Mutating a minibinder against a stress-response A/B barrel protein

The starting design is a helical minibinder of 75 residues. It lays its third helix across strands, a helix and adjoining loops of its target, a stress-response A/B barrel domain-containing protein from Rhodospirillales. All structures and binding effects here are computed, and none was measured.

Target sequence: MAKINHVVLFGWTAEATEHQKQACAEALAGLKAIIPGLLAYSGGDQNSPEAPGQGIDFGFVMTFTDAAARDAYLPHPDHQRVIREFIAPILRQVQVFDYALTD

Starting design: SIRAEIERIVKEALAEYLANPEMTVDEAYEIALAKVNAAIKGLSARGKSLSYIAFNVMFYREEQKVERLLEKRRQ

A model of the two together, with the target as the first chain:
């Protein structure tokens, strides 16, 4: 079964504080220790010179063992907790792009 | 827009929850999720979609508003 990269891009609200953004980043990174089949996590702040005007402030990639692990992650209680406590308070927009790894 | 349609579905499900003392918020969530999935299925052939995160944020924000109203009603 092919591994899955789950790519998520966030735009934050103008009212989002640095503390809220940092706490959200830490909560997302912390899911690696909790979520079954989540093999790798990489996330960070937007820093591309090509990005101005796109409204994307933070992004991450999660690598899952397979599509089933990714599917189970979506409704997982700890993912839901991160959404409610850390993402929902500061989210302005979100884009999702998932793909299978061929290696 | 798909966002406006999803927001309408979420608000309607939580309005039922607010109005019906025997309904749980989990039941409202499942009703909203089922209607959203049906709406997306009809729209996906036209290249429109909404992420799982976006739906859950919409639902939780509206849920917070409703819970504050229920709290006031109990006081």
């Amino acid at each position: 079964m092919a591994k899955i990269n789950h790519v998520v891009l966030f735009g934050w609200t103008a009212e989002a504080t640095e503390h809220q953004k940092q706490a959200c980043a830490e909560a997302l990174a912390g899911l690696k220790a909790i979520i079954p089949g989540l093999l790798a996590y990489s996330g960070g702040d937007q820093n591309s010179p090509e990005a101005p005007g796109q409204g994307i402030d933070f992004g991450f990639v999660m690598t899952f063992t397979d599509a089933a692990a990714r599917d189970a992650y979506l409704p997982h209680p700890d993912h839901q907790r991160v959404i409610r406590e850390f993402i929902a308070p500061i989210l302005r927009q979100v884009q999702v792009f998932d793909y299978a790894l061929t290696d | 827009s798909i966002r406006a349609e999803i927001e309408r579905i979420v608000k309607e499900a939580l309005a039922e929850y607010l109005a019906n003392p025997e309904m749980t918020v989990d039941e409202a969530y499942e009703i909203a999720l089922a209607k959203v999935n049906a709406a997306i299925k009809g729209l996906s052939a036209r290249g429109k979609s909404l992420s799982y995160i976006a739906f859950n944020v919409m639902f939780y924000r509206e849920e917070q508003k409703v819970e504050r109203l229920l709290e006031k009603r109990r006081q």

On the binder's third helix, Ser51 and Ile53 face the target's strands, Asn56 and Tyr60 meet its helix, and Tyr52, Val57 and Arg61 reach loop residues. Each step mutates the baseline, meaning the best design so far, and is compared with it. Mutations always belong to the binder.

Step 1. Asn56 rests on the target's Ile83, Val57 sits against its Ala88 and Leu91, and Arg61 hydrogen-bonds to the backbone of those last two. What does p.Asn56Gln/p.Val57Ala/p.Arg61His do?

Result: The set is computed to be unfavorable, and no reliable binding pose emerges. Shorter side chains at 57 and 61 may loosen the hold on the target's loop, but the three effects cannot be separated.

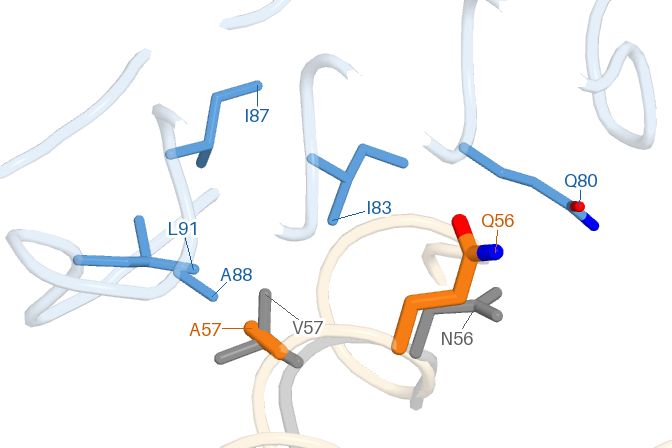
p.Val57Ala and p.Asn56Gln near target Gln80, Ile83, Ala88 and Leu91, with old side chains gray, new ones orange and target residues blue. Each close-up shows one of several predicted models, with close polar atoms joined by dashes; the text follows the consensus of the predictions, so the two can differ.

Step 2. Tyr29, on the binder's second helix, grazes target Gln80, while Ile53 lies on target Phe10 and Val94, and Asn56 on Ile83. How does p.Tyr29His/p.Ile53Arg/p.Asn56His fare?

Result: This too is computed to be unfavorable, with the binder's placement uncertain. One plausible cause is the arginine, which brings a charge to a hydrophobic patch.

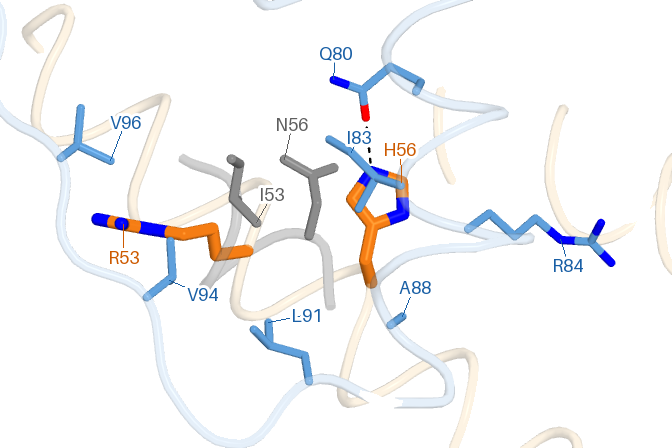
p.Ile53Arg and p.Asn56His with target residues including Ile83, Leu91 and Val94.

Step 3. Tyr52 covers target Leu74 and Pro75 and hydrogen-bonds to Gln80. Tyr29 brushes that same glutamine, and Arg61 holds the loop backbone. What follows from p.Tyr29Arg/p.Tyr52Pro/p.Arg61Pro?

Result: The computed effect is unfavorable, and no pose can be trusted. Proline lacks a backbone amide hydrogen, so two of them within the binding helix probably distort it.

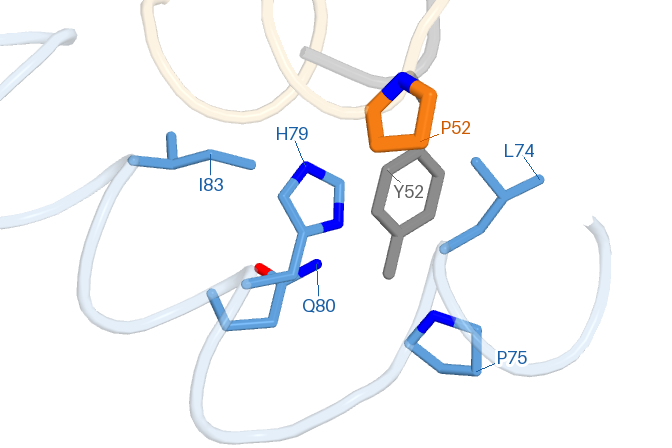
p.Tyr52Pro beside target Leu74, Pro75 and Gln80.

Step 4. Arg61 donates hydrogen bonds to the backbone of target Ala88 and Leu91. What happens with p.Arg61Leu alone?

Result: Leucine is computed to be unfavorable, leaving the binder without a dependable position. Its side chain cannot form hydrogen bonds, which suggests that the starting pose relies on them.

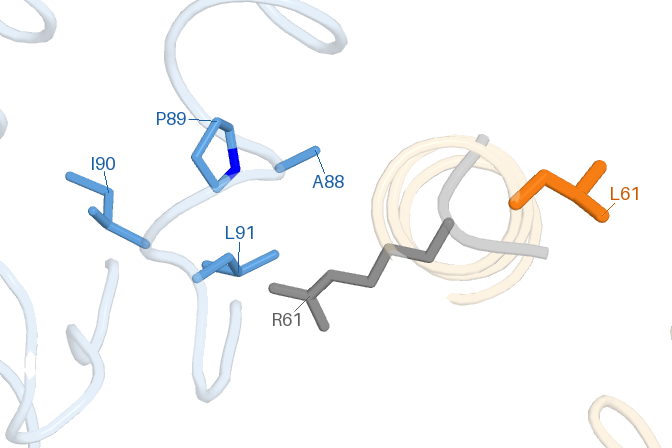
p.Arg61Leu laid onto the earlier design's pose, near target Ala88, Pro89 and Leu91.

Step 5. Tyr52 contacts target Leu74, Pro75 and Gln80, Asn56 contacts Ile83, and Val57 contacts Ala88 and Leu91. Where does p.Tyr52Lys/p.Asn56Asp/p.Val57Ala lead?

Result: The combination is computed to be about neutral, so the baseline stays. Lys52 only skims target Leu74 and Gln80, and Asp56 skims Gln80 and Ile83. Ala57 keeps Ala88, while the binder's Ile53 loses target Phe10. The contacts do not explain why this thinner interface does as well.

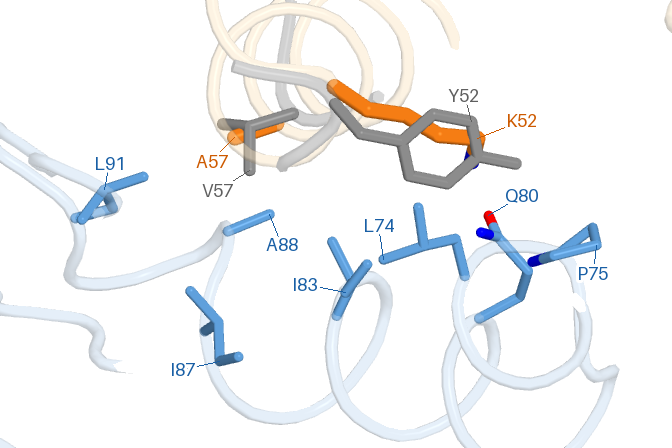
p.Val57Ala and p.Tyr52Lys with target Leu74, Pro75, Gln80, Ala88 and Leu91.

Step 6. Ile53 sits on target Phe10 and Val94, and Ala54 just reaches Val94. Tyr60 hydrogen-bonds to target Gln80 and leans on Ile83 and Arg84. What comes of p.Ile53Ala/p.Ala54Asn/p.Tyr60Glu?

Result: Together they are computed to be unfavorable, and no clear pose is found. Removing two large side chains likely gives up too much nonpolar contact.

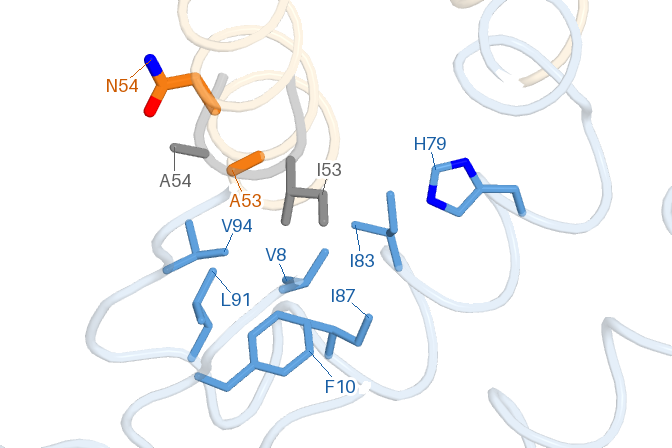
p.Ile53Ala and p.Ala54Asn facing target Val8, Phe10, Leu91 and Val94.

Step 7. Arg61 still bonds to the backbone of target Ala88 and Leu91. How does an aromatic replacement, p.Arg61Trp, compare?

Result: The prediction is unfavorable, again without a convincing pose. Tryptophan has one donor on a rigid ring and probably cannot copy arginine's flexible reach to both residues.

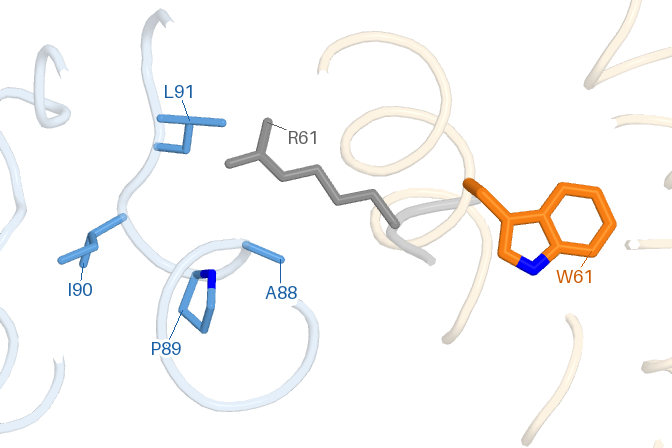
p.Arg61Trp laid onto the earlier design's pose, by target Ala88, Pro89 and Leu91.

Step 8. Ala45 and Ser49 make no lasting contact with the target, and Ile53 touches its Phe10 and Val94. What is the effect of p.Ala45Pro/p.Ser49Asp/p.Ile53Tyr?

Result: This set is computed to be strongly favorable, and all three mutations enter the baseline. Tyr53 spreads over target Phe10, Ile83, Ile87, Leu91 and Val94, while Pro45 and Asp49 have no stable partner. The binder shifts, so that its Asp26 forms a salt bridge with target Arg84, its Tyr29 lies against that arginine, and its Asn56 hydrogen-bonds to Gln80. The hydrogen bonds of Tyr52 and Arg61 disappear, so the new pose evidently manages without them. The ring may fill the hydrophobic pocket between strands and helix better, although the gain belongs to the set.

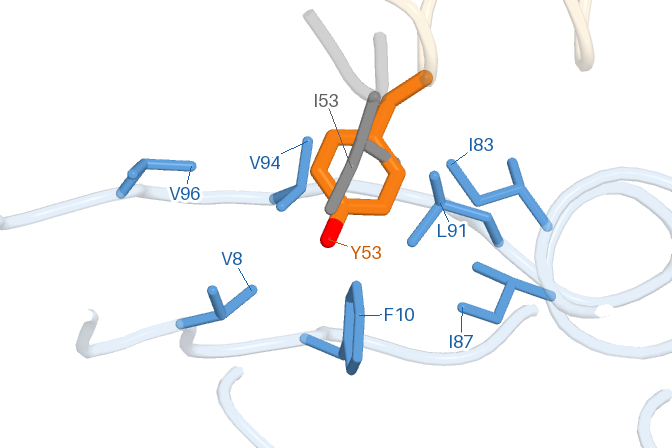
p.Ile53Tyr among target Phe10, Ile83, Ile87, Leu91 and Val94.

Step 9. Leu14, on the binder's first helix, has no persistent target contact. What does p.Leu14Phe change?

Result: It is computed to be unfavorable. Phe14 also stays off the target, and the binder's Tyr60 gains contact with target Ala88. Neither explains the decline, though a bulkier ring might disturb the binder's own packing.

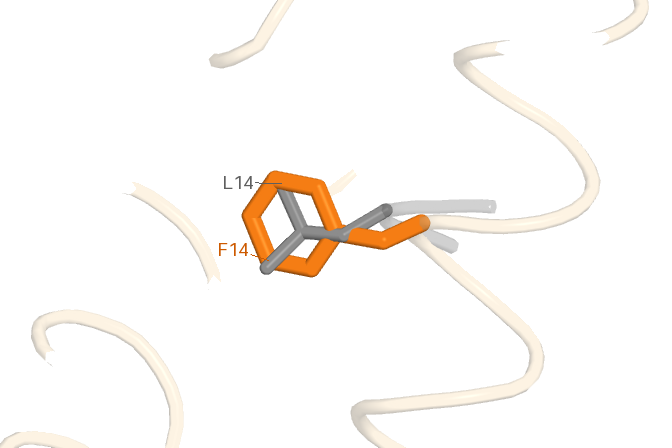
p.Leu14Phe, with no target residue close enough to draw.

Step 10. On the second helix, Asp26 pairs with target Arg84, Tyr29 lies against it, and Leu33 lightly touches Gln80. How does p.Asp26Glu/p.Tyr29Trp/p.Leu33Phe turn out?

Result: The trio is computed to be strongly unfavorable, and the pose becomes unreliable. Each mutation keeps the general chemistry but adds size, so crowding against the target's helix is a reasonable guess.

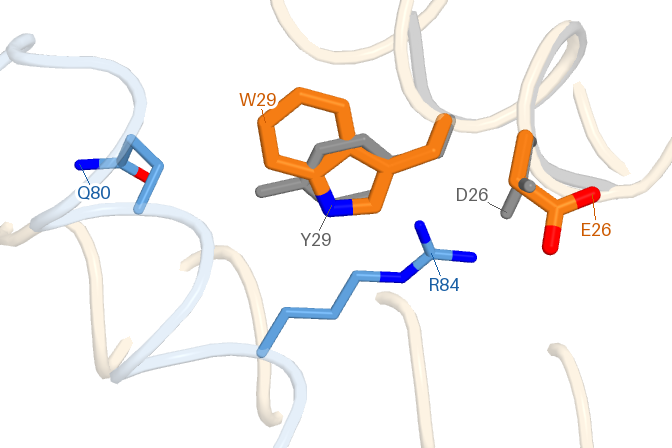
p.Tyr29Trp and p.Asp26Glu laid onto the earlier design's pose, beside target Gln80 and Arg84.

Step 11. Ala4, near the start of the first helix, makes no regular contact with the target. What should we expect of p.Ala4Glu?

Result: The mutation is computed to be strongly favorable and is carried forward. Glu4 does not engage the target either, yet the near end of the third helix now does. Pro45 meets target Arg70, Asp49 hydrogen-bonds to His6, and Leu50 rests on Val96. The effect appears indirect, perhaps through helix stability or charge, and the contacts do not reveal its route.

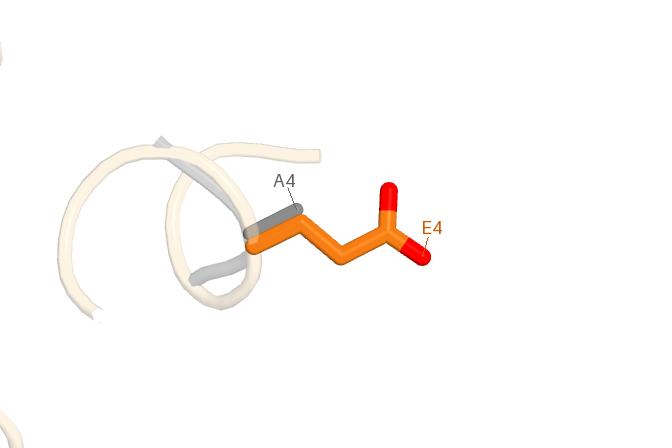
p.Ala4Glu, with no target residue within drawing range.

Step 12. Leu33 makes only glancing contact with target Gln80. What does p.Leu33Phe do by itself?

Result: Even alone, it is computed to be strongly unfavorable. Phe33 presses more fully on Gln80, but the links from the binder's Pro45, Asp49 and Leu50 to target Arg70, His6 and Val96 vanish. The ring may act as a wedge, gaining one contact at the cost of others. It may have contributed in step 10 as well.

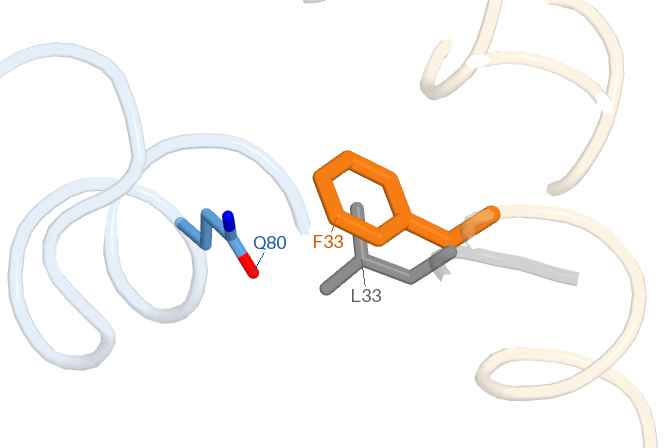
p.Leu33Phe next to target Gln80.

Step 13. Asn37 grazes target Pro75, Arg46 grazes Val96, and Met58 has no consistent partner on the target. What about p.Asn37Gln/p.Arg46Gln/p.Met58Leu?

Result: Strongly unfavorable is the computed verdict. Gln37 still brushes Pro75, and neither Gln46 nor Leu58 holds the target. The same links to target Arg70, His6 and Val96 are lost, suggesting that peripheral residues help seat the binding helix, though no single mutation can be blamed.

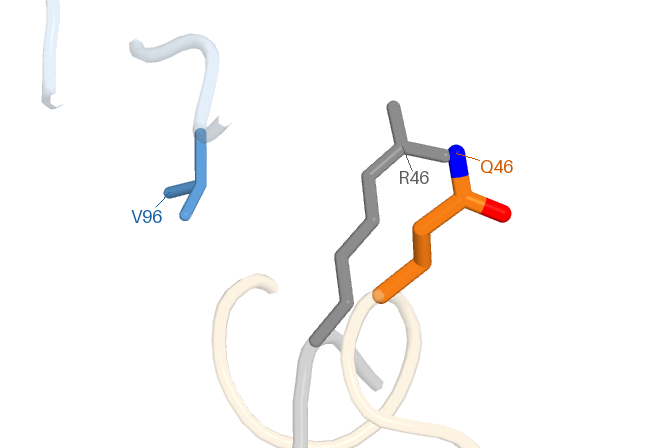
p.Arg46Gln near target Val96.

Step 14. Arg46 just reaches target Val96. Asn56 hydrogen-bonds to target Gln80 and touches Ile83 and Arg84, while Tyr60 now covers Ala88 and Pro89. How does p.Arg46Tyr/p.Asn56Asp/p.Tyr60Ile perform?

Result: The change is computed to be unfavorable. Tyr46 settles on target Val96 as the binder's Asp49 leaves it, and Ile60 keeps both loop contacts. Asp56 stays on Ile83 and Arg84 but loses the hydrogen bond, perhaps because aspartate lacks the amide donor. That may matter in this pose, although Asp56 was tolerated in step 5, when there was no such bond to lose.

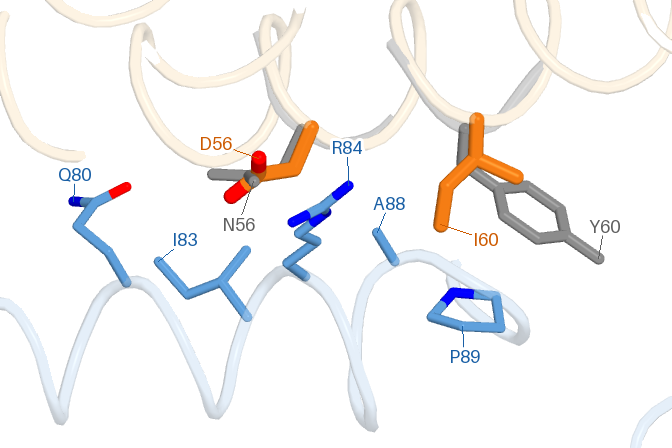
p.Asn56Asp and p.Tyr60Ile with target Gln80, Ile83, Arg84, Ala88 and Pro89.

Step 15. Tyr53 lies among target Val8, Phe10, Ile83, Ile87, Leu91 and Val94. What happens on making p.Tyr53Lys?

Result: Lysine is computed to be strongly unfavorable. The binder adopts a different pose, in which Lys53 has no lasting target contact. Burying a charge in this pocket is probably too costly, which also fits the arginine in step 2.

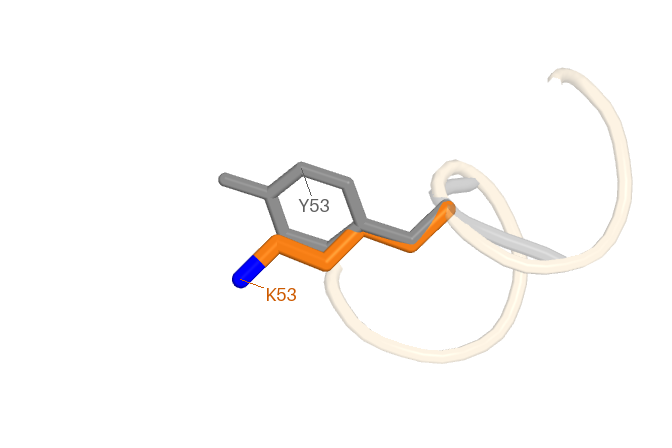
p.Tyr53Lys with the old binder laid onto the new pose and no target residue near enough to draw.

Step 16. Pro45 touches target Arg70, Tyr53 occupies the hydrophobic pocket, and Tyr60 covers Ala88 and Pro89. What is the outcome of p.Pro45Ala/p.Tyr53Ile/p.Tyr60Asp?

Result: The computed effect is roughly neutral, and the baseline is kept. Ala45 retains target Arg70, Ile53 reaches only Ile83 and Val94, and Asp60 hardly meets the loop. The binder's Asp49 loses target His6 and Val96, and its Val57 loses Leu91. The contacts do not account for the tie, which cautions against treating Tyr53 or the His6 bond as essential.

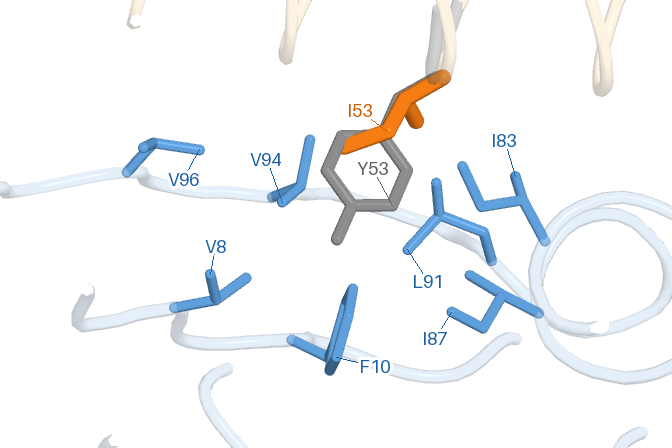
p.Tyr53Ile with target Val8, Phe10, Ile83, Leu91 and Val94.

The best design overall is the one from step 11, p.Ala4Glu/p.Ala45Pro/p.Ser49Asp/p.Ile53Tyr. It is computed to be far more favorable than the start, and its interface is predicted with confidence.

Final design: SIREEIERIVKEALAEYLANPEMTVDEAYEIALAKVNAAIKGLSPRGKDLSYYAFNVMFYREEQKVERLLEKRRQ

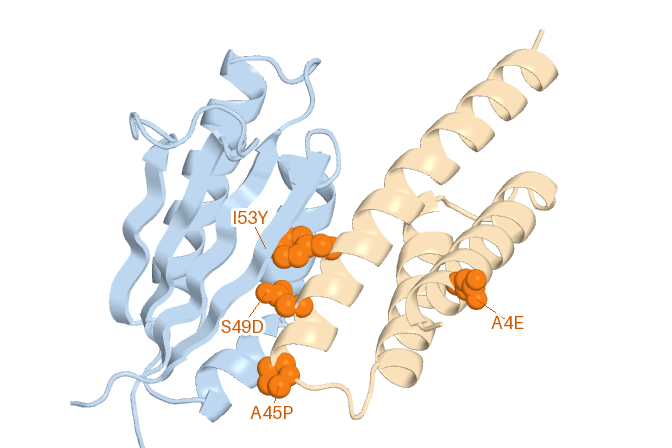
The whole final complex, with the target pale blue, the binder pale orange and side chains that differ from the start as orange spheres.

The predictions favor a sizeable, uncharged, hydrophobic side chain at binder position 53, facing the target's pocket around Phe10, Ile83 and Val94. Tyrosine makes the broadest contact, and isoleucine can serve in some combinations. Around it, the modelled interface uses Leu50 on target Val96, Tyr52 on Leu74, Pro75 and Gln80, Val57 on Ala88 and Leu91, and Tyr60 on Ala88 and Pro89, though 52, 57 and 60 each tolerated a change within a set. At the polar rim, the predictions favor acidic Asp26 and aromatic Tyr29 at target Arg84, and the amide of Asn56 at Gln80. Pro45 and Asp49 seat the helix end by target Arg70 and His6, apparently helped from a distance by Glu4.

The predictions argue against a positive charge at 53, phenylalanine at 14 or 33, enlarging 26, 29 and 33 together, and prolines in the middle of the binding helix. They also discourage replacing Arg61 in a pose where it bonds to the target's loop backbone.